# Mutating a minibinder against UPF0235 protein PM1313

The target is UPF0235 protein PM1313 from Pasteurella multocida.

Target sequence: MTQLPAVEKQEEHLRLRIFLQPKASKDQIVGLHDNELKITITAPPIDGQANAHLLKFLSKTFKVPKSSIVLEKGELNRHKQILIPNPKVIPTEVNVLLK

Starting minibinder sequence: SRRRLRRARRRVRRLLYRLGEALARGESRESPEVRRLIRRIIRELVRIGEEREAQRILNEVLSEIYYEDPALVDAELYYDLHEELEEEFERRSQ

Modelled complex:
Amino acid sequence: MTQLPAVEKQEEHLRLRIFLQPKASKDQIVGLHDNELKITITAPPIDGQANAHLLKFLSKTFKVPKSSIVLEKGELNRHKQILIPNPKVIPTEVNVLLK
Amino acid sequence: SRRRLRRARRRVRRLLYRLGEALARGESRESPEVRRLIRRIIRELVRIGEEREAQRILNEVLSEIYYEDPALVDAELYYDLHEELEEEFERRSQ
């Protein structure tokens, strides 16, 4: 019954376990969904478009270089694990899930 | 071989196209016809042998079909097929 958290802080890094919903009407962090962080994006999943768009959205949201964000798991899956090093901003939807 | 791989890719493409058409005309994701097509697609991909290569082929073919007719591949189908393929490889590794 032990599950890894949707949002986890490790040293200076933030790890996100994401439930991605592509082809939505807007990009947003929705909140907790089945022990994952639900994020919507407008891009389709085809040809890496969703992944590229997600990384761009996270870069802008957490104020980190896009190239520093690591897609650790879920290249072809809606369930993604992403590492964000040293975020300058932590949005409210994520901050409320820490601790 | 490369020739065997090309034939497998063509079979997978035909099956994916048929699946897309069935879903586009309103067949349920749970219908026997749709489930049979999905199982055939997964079997063909598993016969490629390695998950990484099978997932690459699935991704490439779905993308090709999408660019020809976006109605034949939606986001749920894309993710469901990749996840079912992953699950099948996991079952066979046990």

All structures and mutation effects described here are computed predictions, not measurements.

## Step 1: Q55H and A75M

The binding prediction for Q55H with A75M is a large loss. On binder helix 3, Q55 only grazes target L76, whereas histidine rests against it. On helix 4, methionine keeps alanine's contacts with target P22 and P45. Elsewhere, binder N59 loses its packing against target L76, as does binder E83 against target N77 and R78. Added bulk may shift the helices, though neither mutation can be blamed alone.

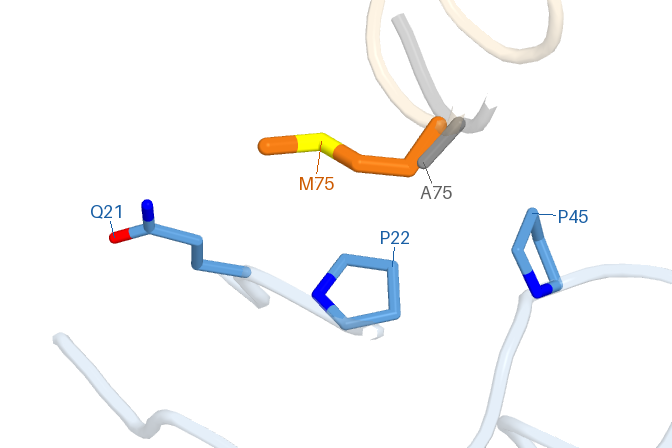
A75M beside target Q21, P22 and P45, with the old side chain gray, the new one orange and target residues blue. In every panel, a dashed line is a polar contact in that particular model; only those that persist from model to model count as bonds in the text.

## Step 2: E76R

Relative to the starting design, E76R makes a poorer predicted binder. E76, on binder helix 4, forms a salt bridge with target R78, which the new arginine hardly reaches. Binder E83 also stops packing against that residue. Trading an attractive charge pair for like charges is the likely cost.

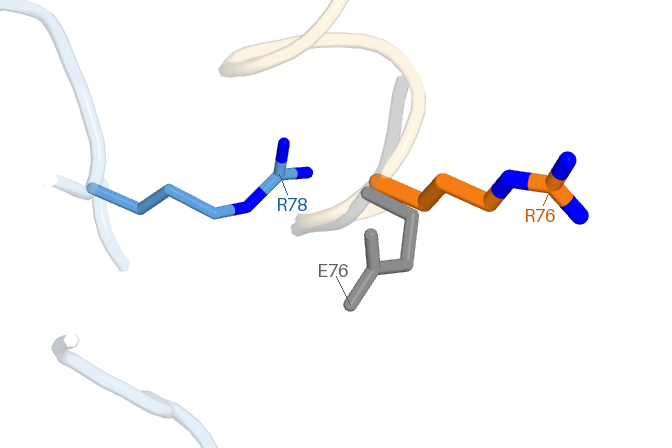
E76R next to target R78.

## Step 3: I65L

With I65L in place, modelled binding is stronger. Neither side chain at this helix 3 position makes lasting contact with the target, so the contacts do not explain the gain. The I65L design becomes the template, the best design so far, on which further mutations are made.

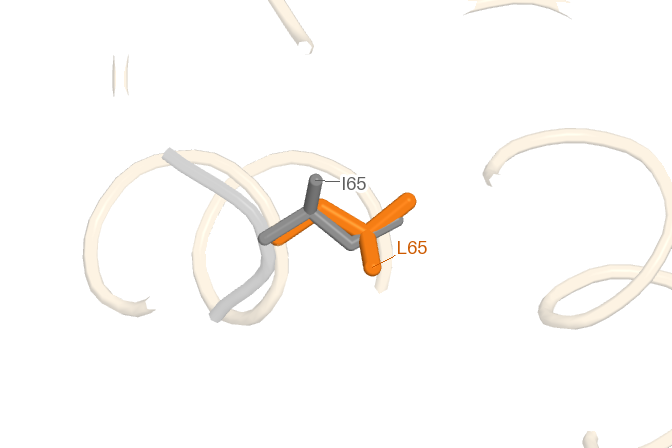
I65L, with no target residue close enough to be drawn.

## Step 4: E76R on the I65L template

Predicted binding after E76R is worse than the template's. Here binder E76 only brushes target R78, while the arginine variant hydrogen-bonds to it through the binder's backbone. That bond apparently cannot make up for bringing positive charges together.

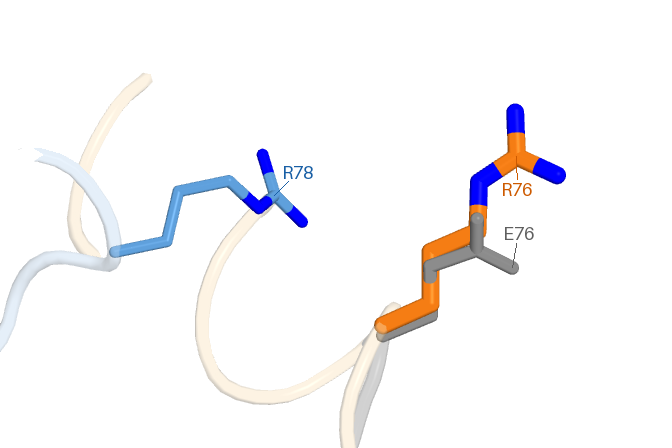
E76R and target R78.

## Step 5: Y79Q

Y79Q is a large predicted regression from the template. On binder helix 4, Y79 lies against target P22, P45, L76, N77 and R78, spanning separate loops. With glutamine, the binder cannot be placed reliably on the target. A narrow, polar side chain probably cannot replace the broad surface of the ring.

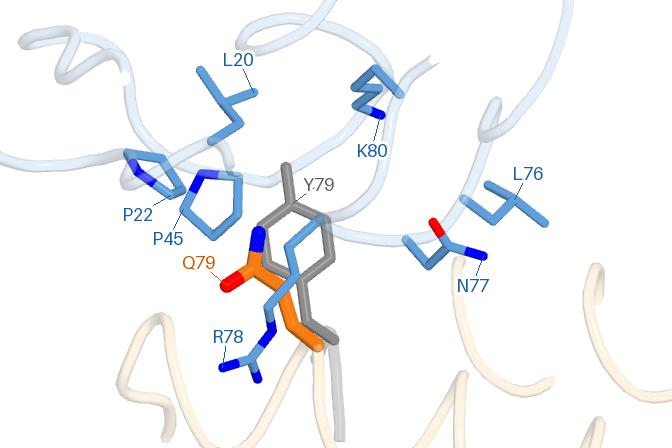
Y79Q among target L20, P22, P45, L76, N77, R78 and K80.

## Step 6: H82N and E83D

Carrying H82N and E83D, the binder is expected to attach less firmly. On helix 4, asparagine preserves histidine's contact with target L76. Binder E83 packs against target N77 and R78, and makes both a salt bridge to R78 and a hydrogen bond to its backbone. Aspartate, one carbon shorter, keeps only the salt bridge, suggesting that reach matters as well as charge. Binder N59, Y67 and E86 also lose interactions with target L76, D47 and N77, respectively.

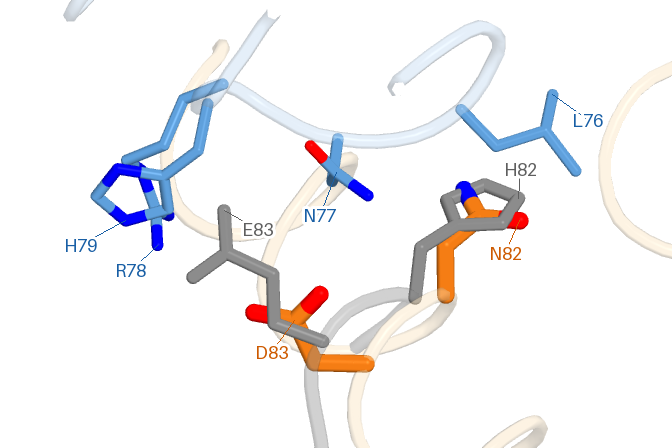
H82N and E83D near target L76, N77, R78 and H79.

## Step 7: E83T and E86S

The computed result for E83T with E86S is a large loss. Threonine gives up glutamate's hold on target R78 and merely skims target N77. One turn along helix 4, serine loses the hydrogen bond from binder E86 to target N77. Binder Y67 also slips off target I46. Both replacements seem too short to engage the loop.

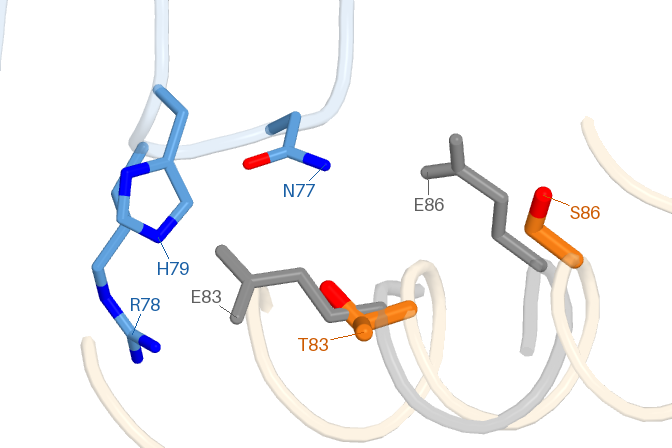
E83T and E86S near target N77, R78 and H79.

## Step 8: E83T

Relative to the template, E83T alone makes a far poorer predicted binder. Again the interactions with target R78 vanish, target N77 is only grazed, and binder Y67 leaves target I46. Threonine, which lacks both glutamate's length and its charge, is enough for a large loss even with binder E86 intact.

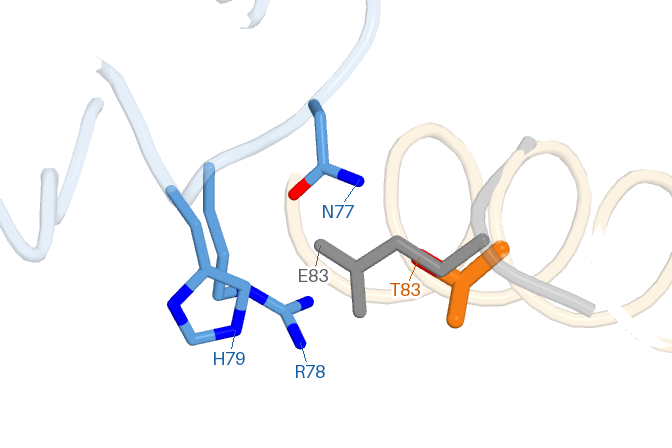
E83T beside target N77, R78 and H79.

## Step 9: E86K

With E86K in place, predicted binding is weaker than for the template. Glutamate hydrogen-bonds to target N77, but lysine makes only glancing contact, and binder E83 loses its hydrogen bond to the backbone of target R78. Lysine's side chain cannot accept a hydrogen bond, which may explain the loss.

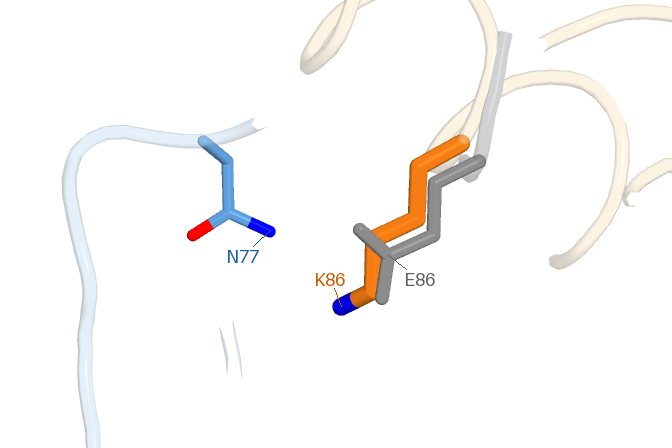
E86K beside target N77.

## Step 10: A75Y and Y78I

Modelled binding after A75Y and Y78I is worse than the template's. Binder A75 touches target P45 in this template, and tyrosine adds target P22. Binder Y78, also on helix 4, covers target P45 and I46, while isoleucine keeps only I46. Either crowding or lost ring contact could be responsible.

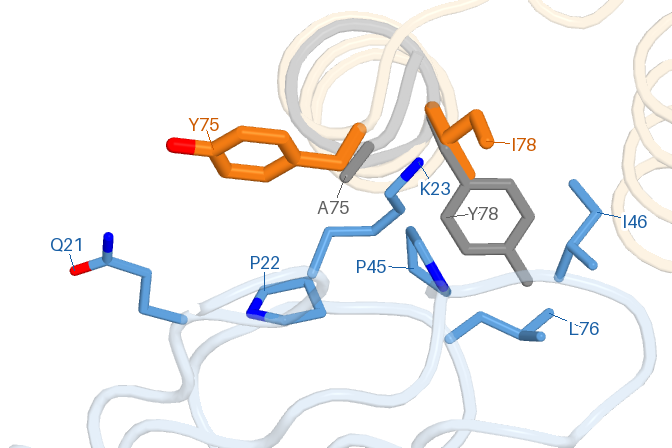
A75Y and Y78I near target residues including P22, P45 and I46.

## Step 11: H82E

H82E is a severe predicted setback. Binder H82 leans on target L76, but with glutamate no dependable arrangement of the complex emerges. A negative charge may be unwelcome against that leucine, especially with target E75 nearby.

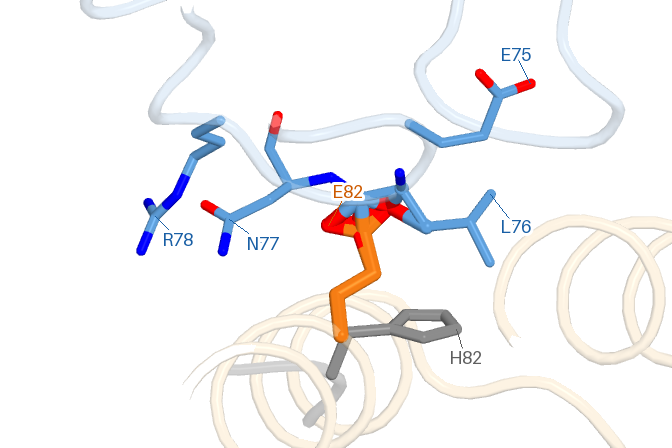
H82E near target E75, L76, N77 and R78.

## Step 12: Y78W

Carrying Y78W, the binder is expected to attach much less firmly. Tryptophan retains tyrosine's contacts with target P45 and I46 and adds target L76, so the contacts do not account for the loss. Perhaps the larger ring fits awkwardly: touching more of the target need not help.

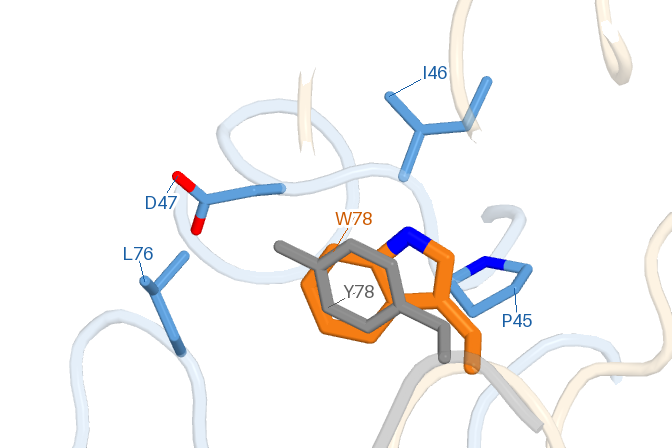
Y78W beside target P45, I46, D47 and L76.

## Step 13: Y67F and E76A

The binding prediction for Y67F with E76A is a loss. On helix 3, phenylalanine still lies against target I46 and D47, but without tyrosine's hydroxyl it loses the hydrogen bonds to target D47 and Q49. Binder position 76 only brushes target R78 before and after. The hydroxyl is a plausible cause, although the removed charge could also contribute.

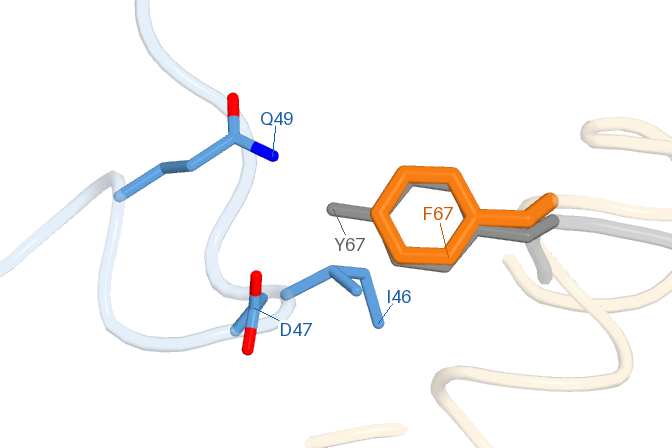
Y67F beside target I46, D47 and Q49.

## Step 14: H82N

Relative to the template, H82N makes a better predicted binder. Asparagine sits against target L76 as histidine does, and the differences appear elsewhere. Binder Q55 now packs against target L76, binder S63 hydrogen-bonds to target D47, and the backbone of binder E76 bonds to target R78. Packing is lost between binder N59 and target L76, and between binder Y67 and target D47.

A smaller, neutral residue may let the helices settle differently. The result also points to E83D as the liability in step 6. H82N joins I65L in the template.

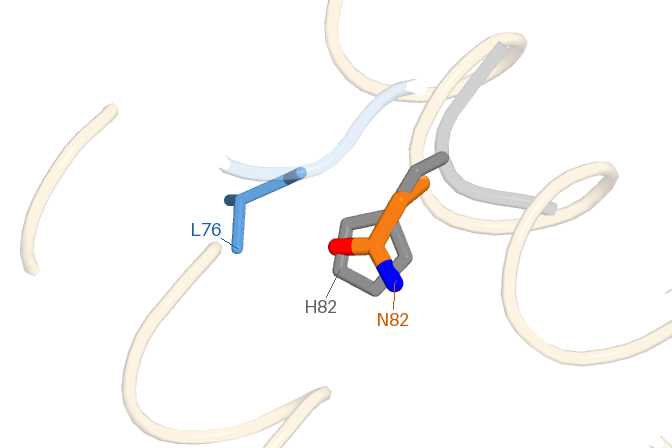
H82N beside target L76.

## Step 15: E60R

With E60R in place, computed binding is about the same as for the template. Neither residue at this helix 3 position engages the target consistently, which probably explains why charge reversal is tolerated. The mutation is not kept.

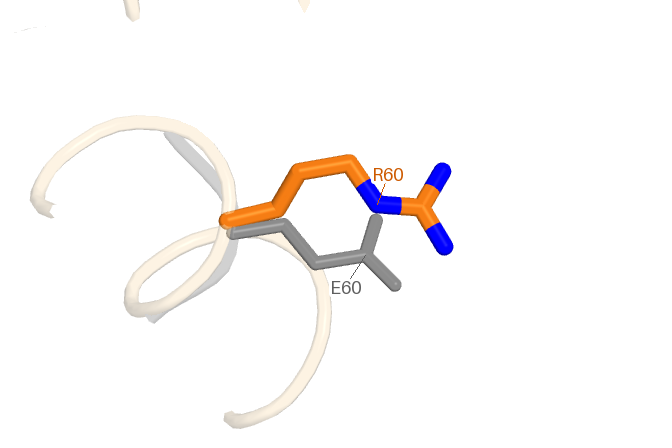
E60R, with no target residue near enough to show.

## Step 16: A24R

Predicted binding after A24R is on par with the template's. Neither alanine nor arginine has a stable target contact from helix 1. The backbone hydrogen bond from binder E76 to target R78 disappears at no evident cost. The template stays unchanged.

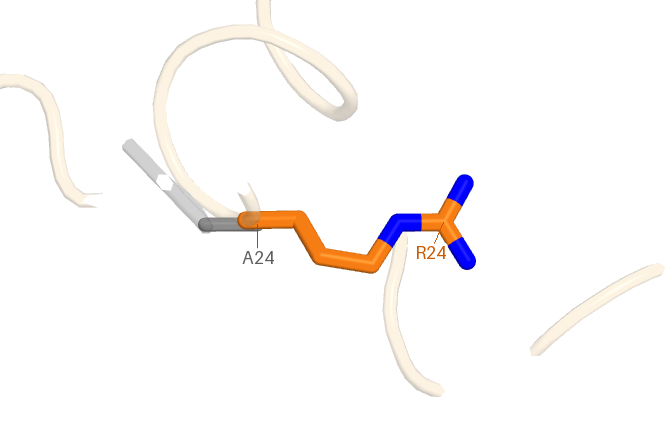
A24R, with no target residue within drawing range.

## Step 17: Q55W

Q55W is a predicted regression from the template. Glutamine and tryptophan both rest on target L76, so the contacts offer no clear explanation. The bulky ring may be harder to accommodate than a flexible amide.

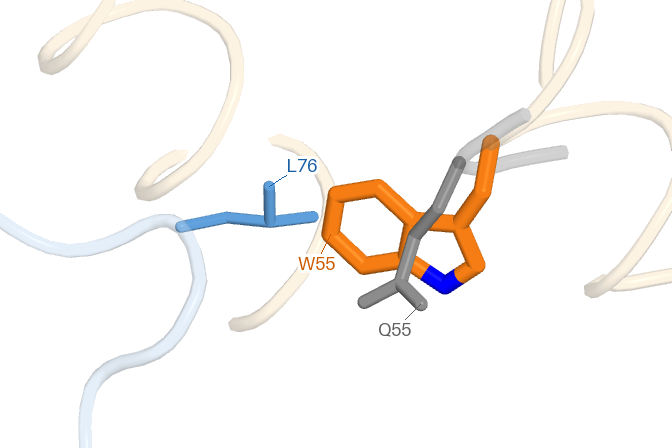
Q55W beside target L76.

## Step 18: L62T and A75M

Carrying L62T and A75M, the binder is expected to attach far less firmly. In the template, binder L62 grazes target I46 and binder A75 fits against target P22 and P45. The mutant has no reliable placement. Threonine might destabilize helix 3, or methionine might crowd the prolines. Each enlargement of binder A75 so far accompanies a loss, but always alongside another mutation.

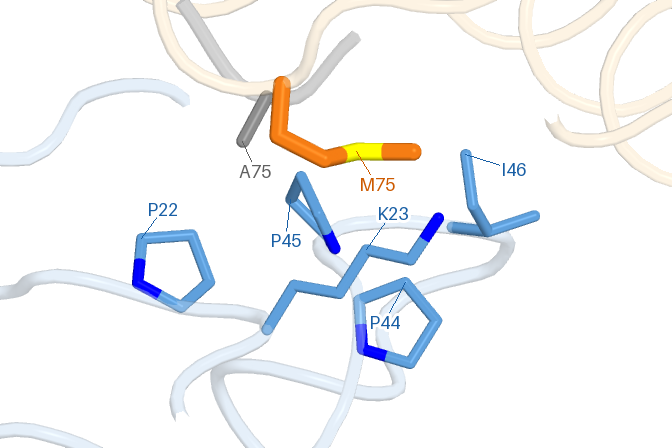
A75M near target P22, K23, P44, P45 and I46.

## Step 19: L15I and A22L

The binding prediction for L15I with A22L is a gain. Both positions lie on binder helix 1, without persistent target contact before or after, and the backbone hydrogen bond from binder E76 to target R78 is lost. The contacts leave the gain unexplained, though better packing within the binder is possible. Both mutations enter the template, and neither can be credited alone.

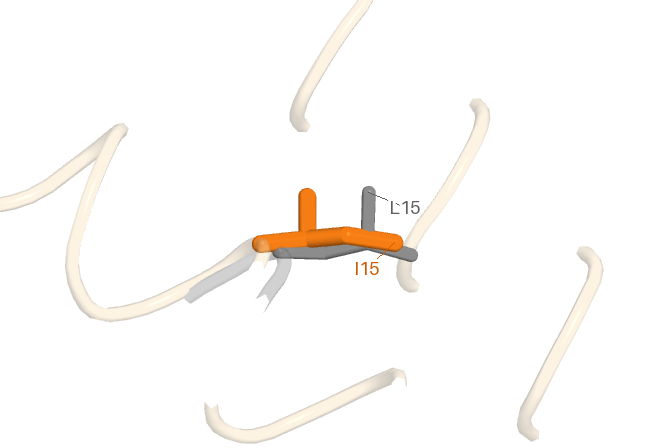
L15I, with no target residue close enough to appear.

## The final design

The best design carries L15I, A22L, I65L and H82N. It is predicted to bind far better than the starting design, and its interface is modelled with confidence.

Final sequence: SRRRLRRARRRVRRILYRLGELLARGESRESPEVRRLIRRIIRELVRIGEEREAQRILNEVLSELYYEDPALVDAELYYDLNEELEEEFERRSQ

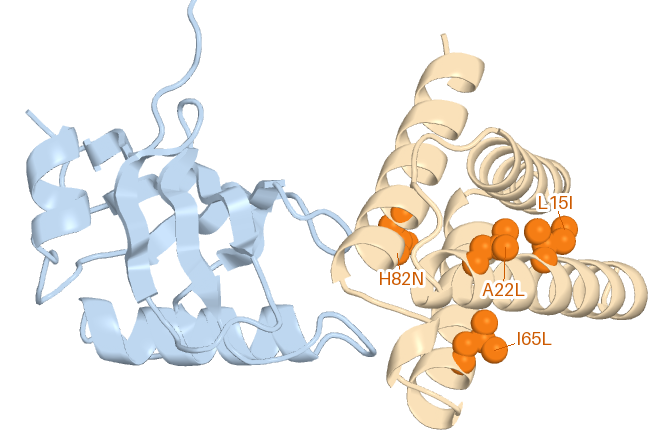
The final complex, with the target pale blue, the binder pale orange and the side chains of L15I, A22L, I65L and H82N as orange spheres.

## What this target wants from a binder

The predictions favor tyrosines against the target's nonpolar loop residues. Binder Y79 spans target P22, P45 and L76 through R78, while binder Y78 covers target P45 and I46. Binder Y67 meets target I46 and offers its hydroxyl to target D47 and Q49. Binder Y66, never mutated, lies against target P44 and I46. Alanine appears the safest choice at binder position 75, beside the target's prolines.

Around target N77 and R78, the predictions favor acidic side chains. Binder E83 seems to need both its length and its charge, supported by binder E76 and E86 and the untested D80. Next to target L76, modest neutral side chains fare best: asparagine at binder position 82 and glutamine at 55.

In the binder, the predictions argue against positive charge at 76 or 86, glutamate at 82, shorter residues at 83, glutamine at 79, and tryptophan at 55 or 78. They also reward some hydrophobic substitutions that make no steady target contact, as with I65L and the L15I and A22L pair.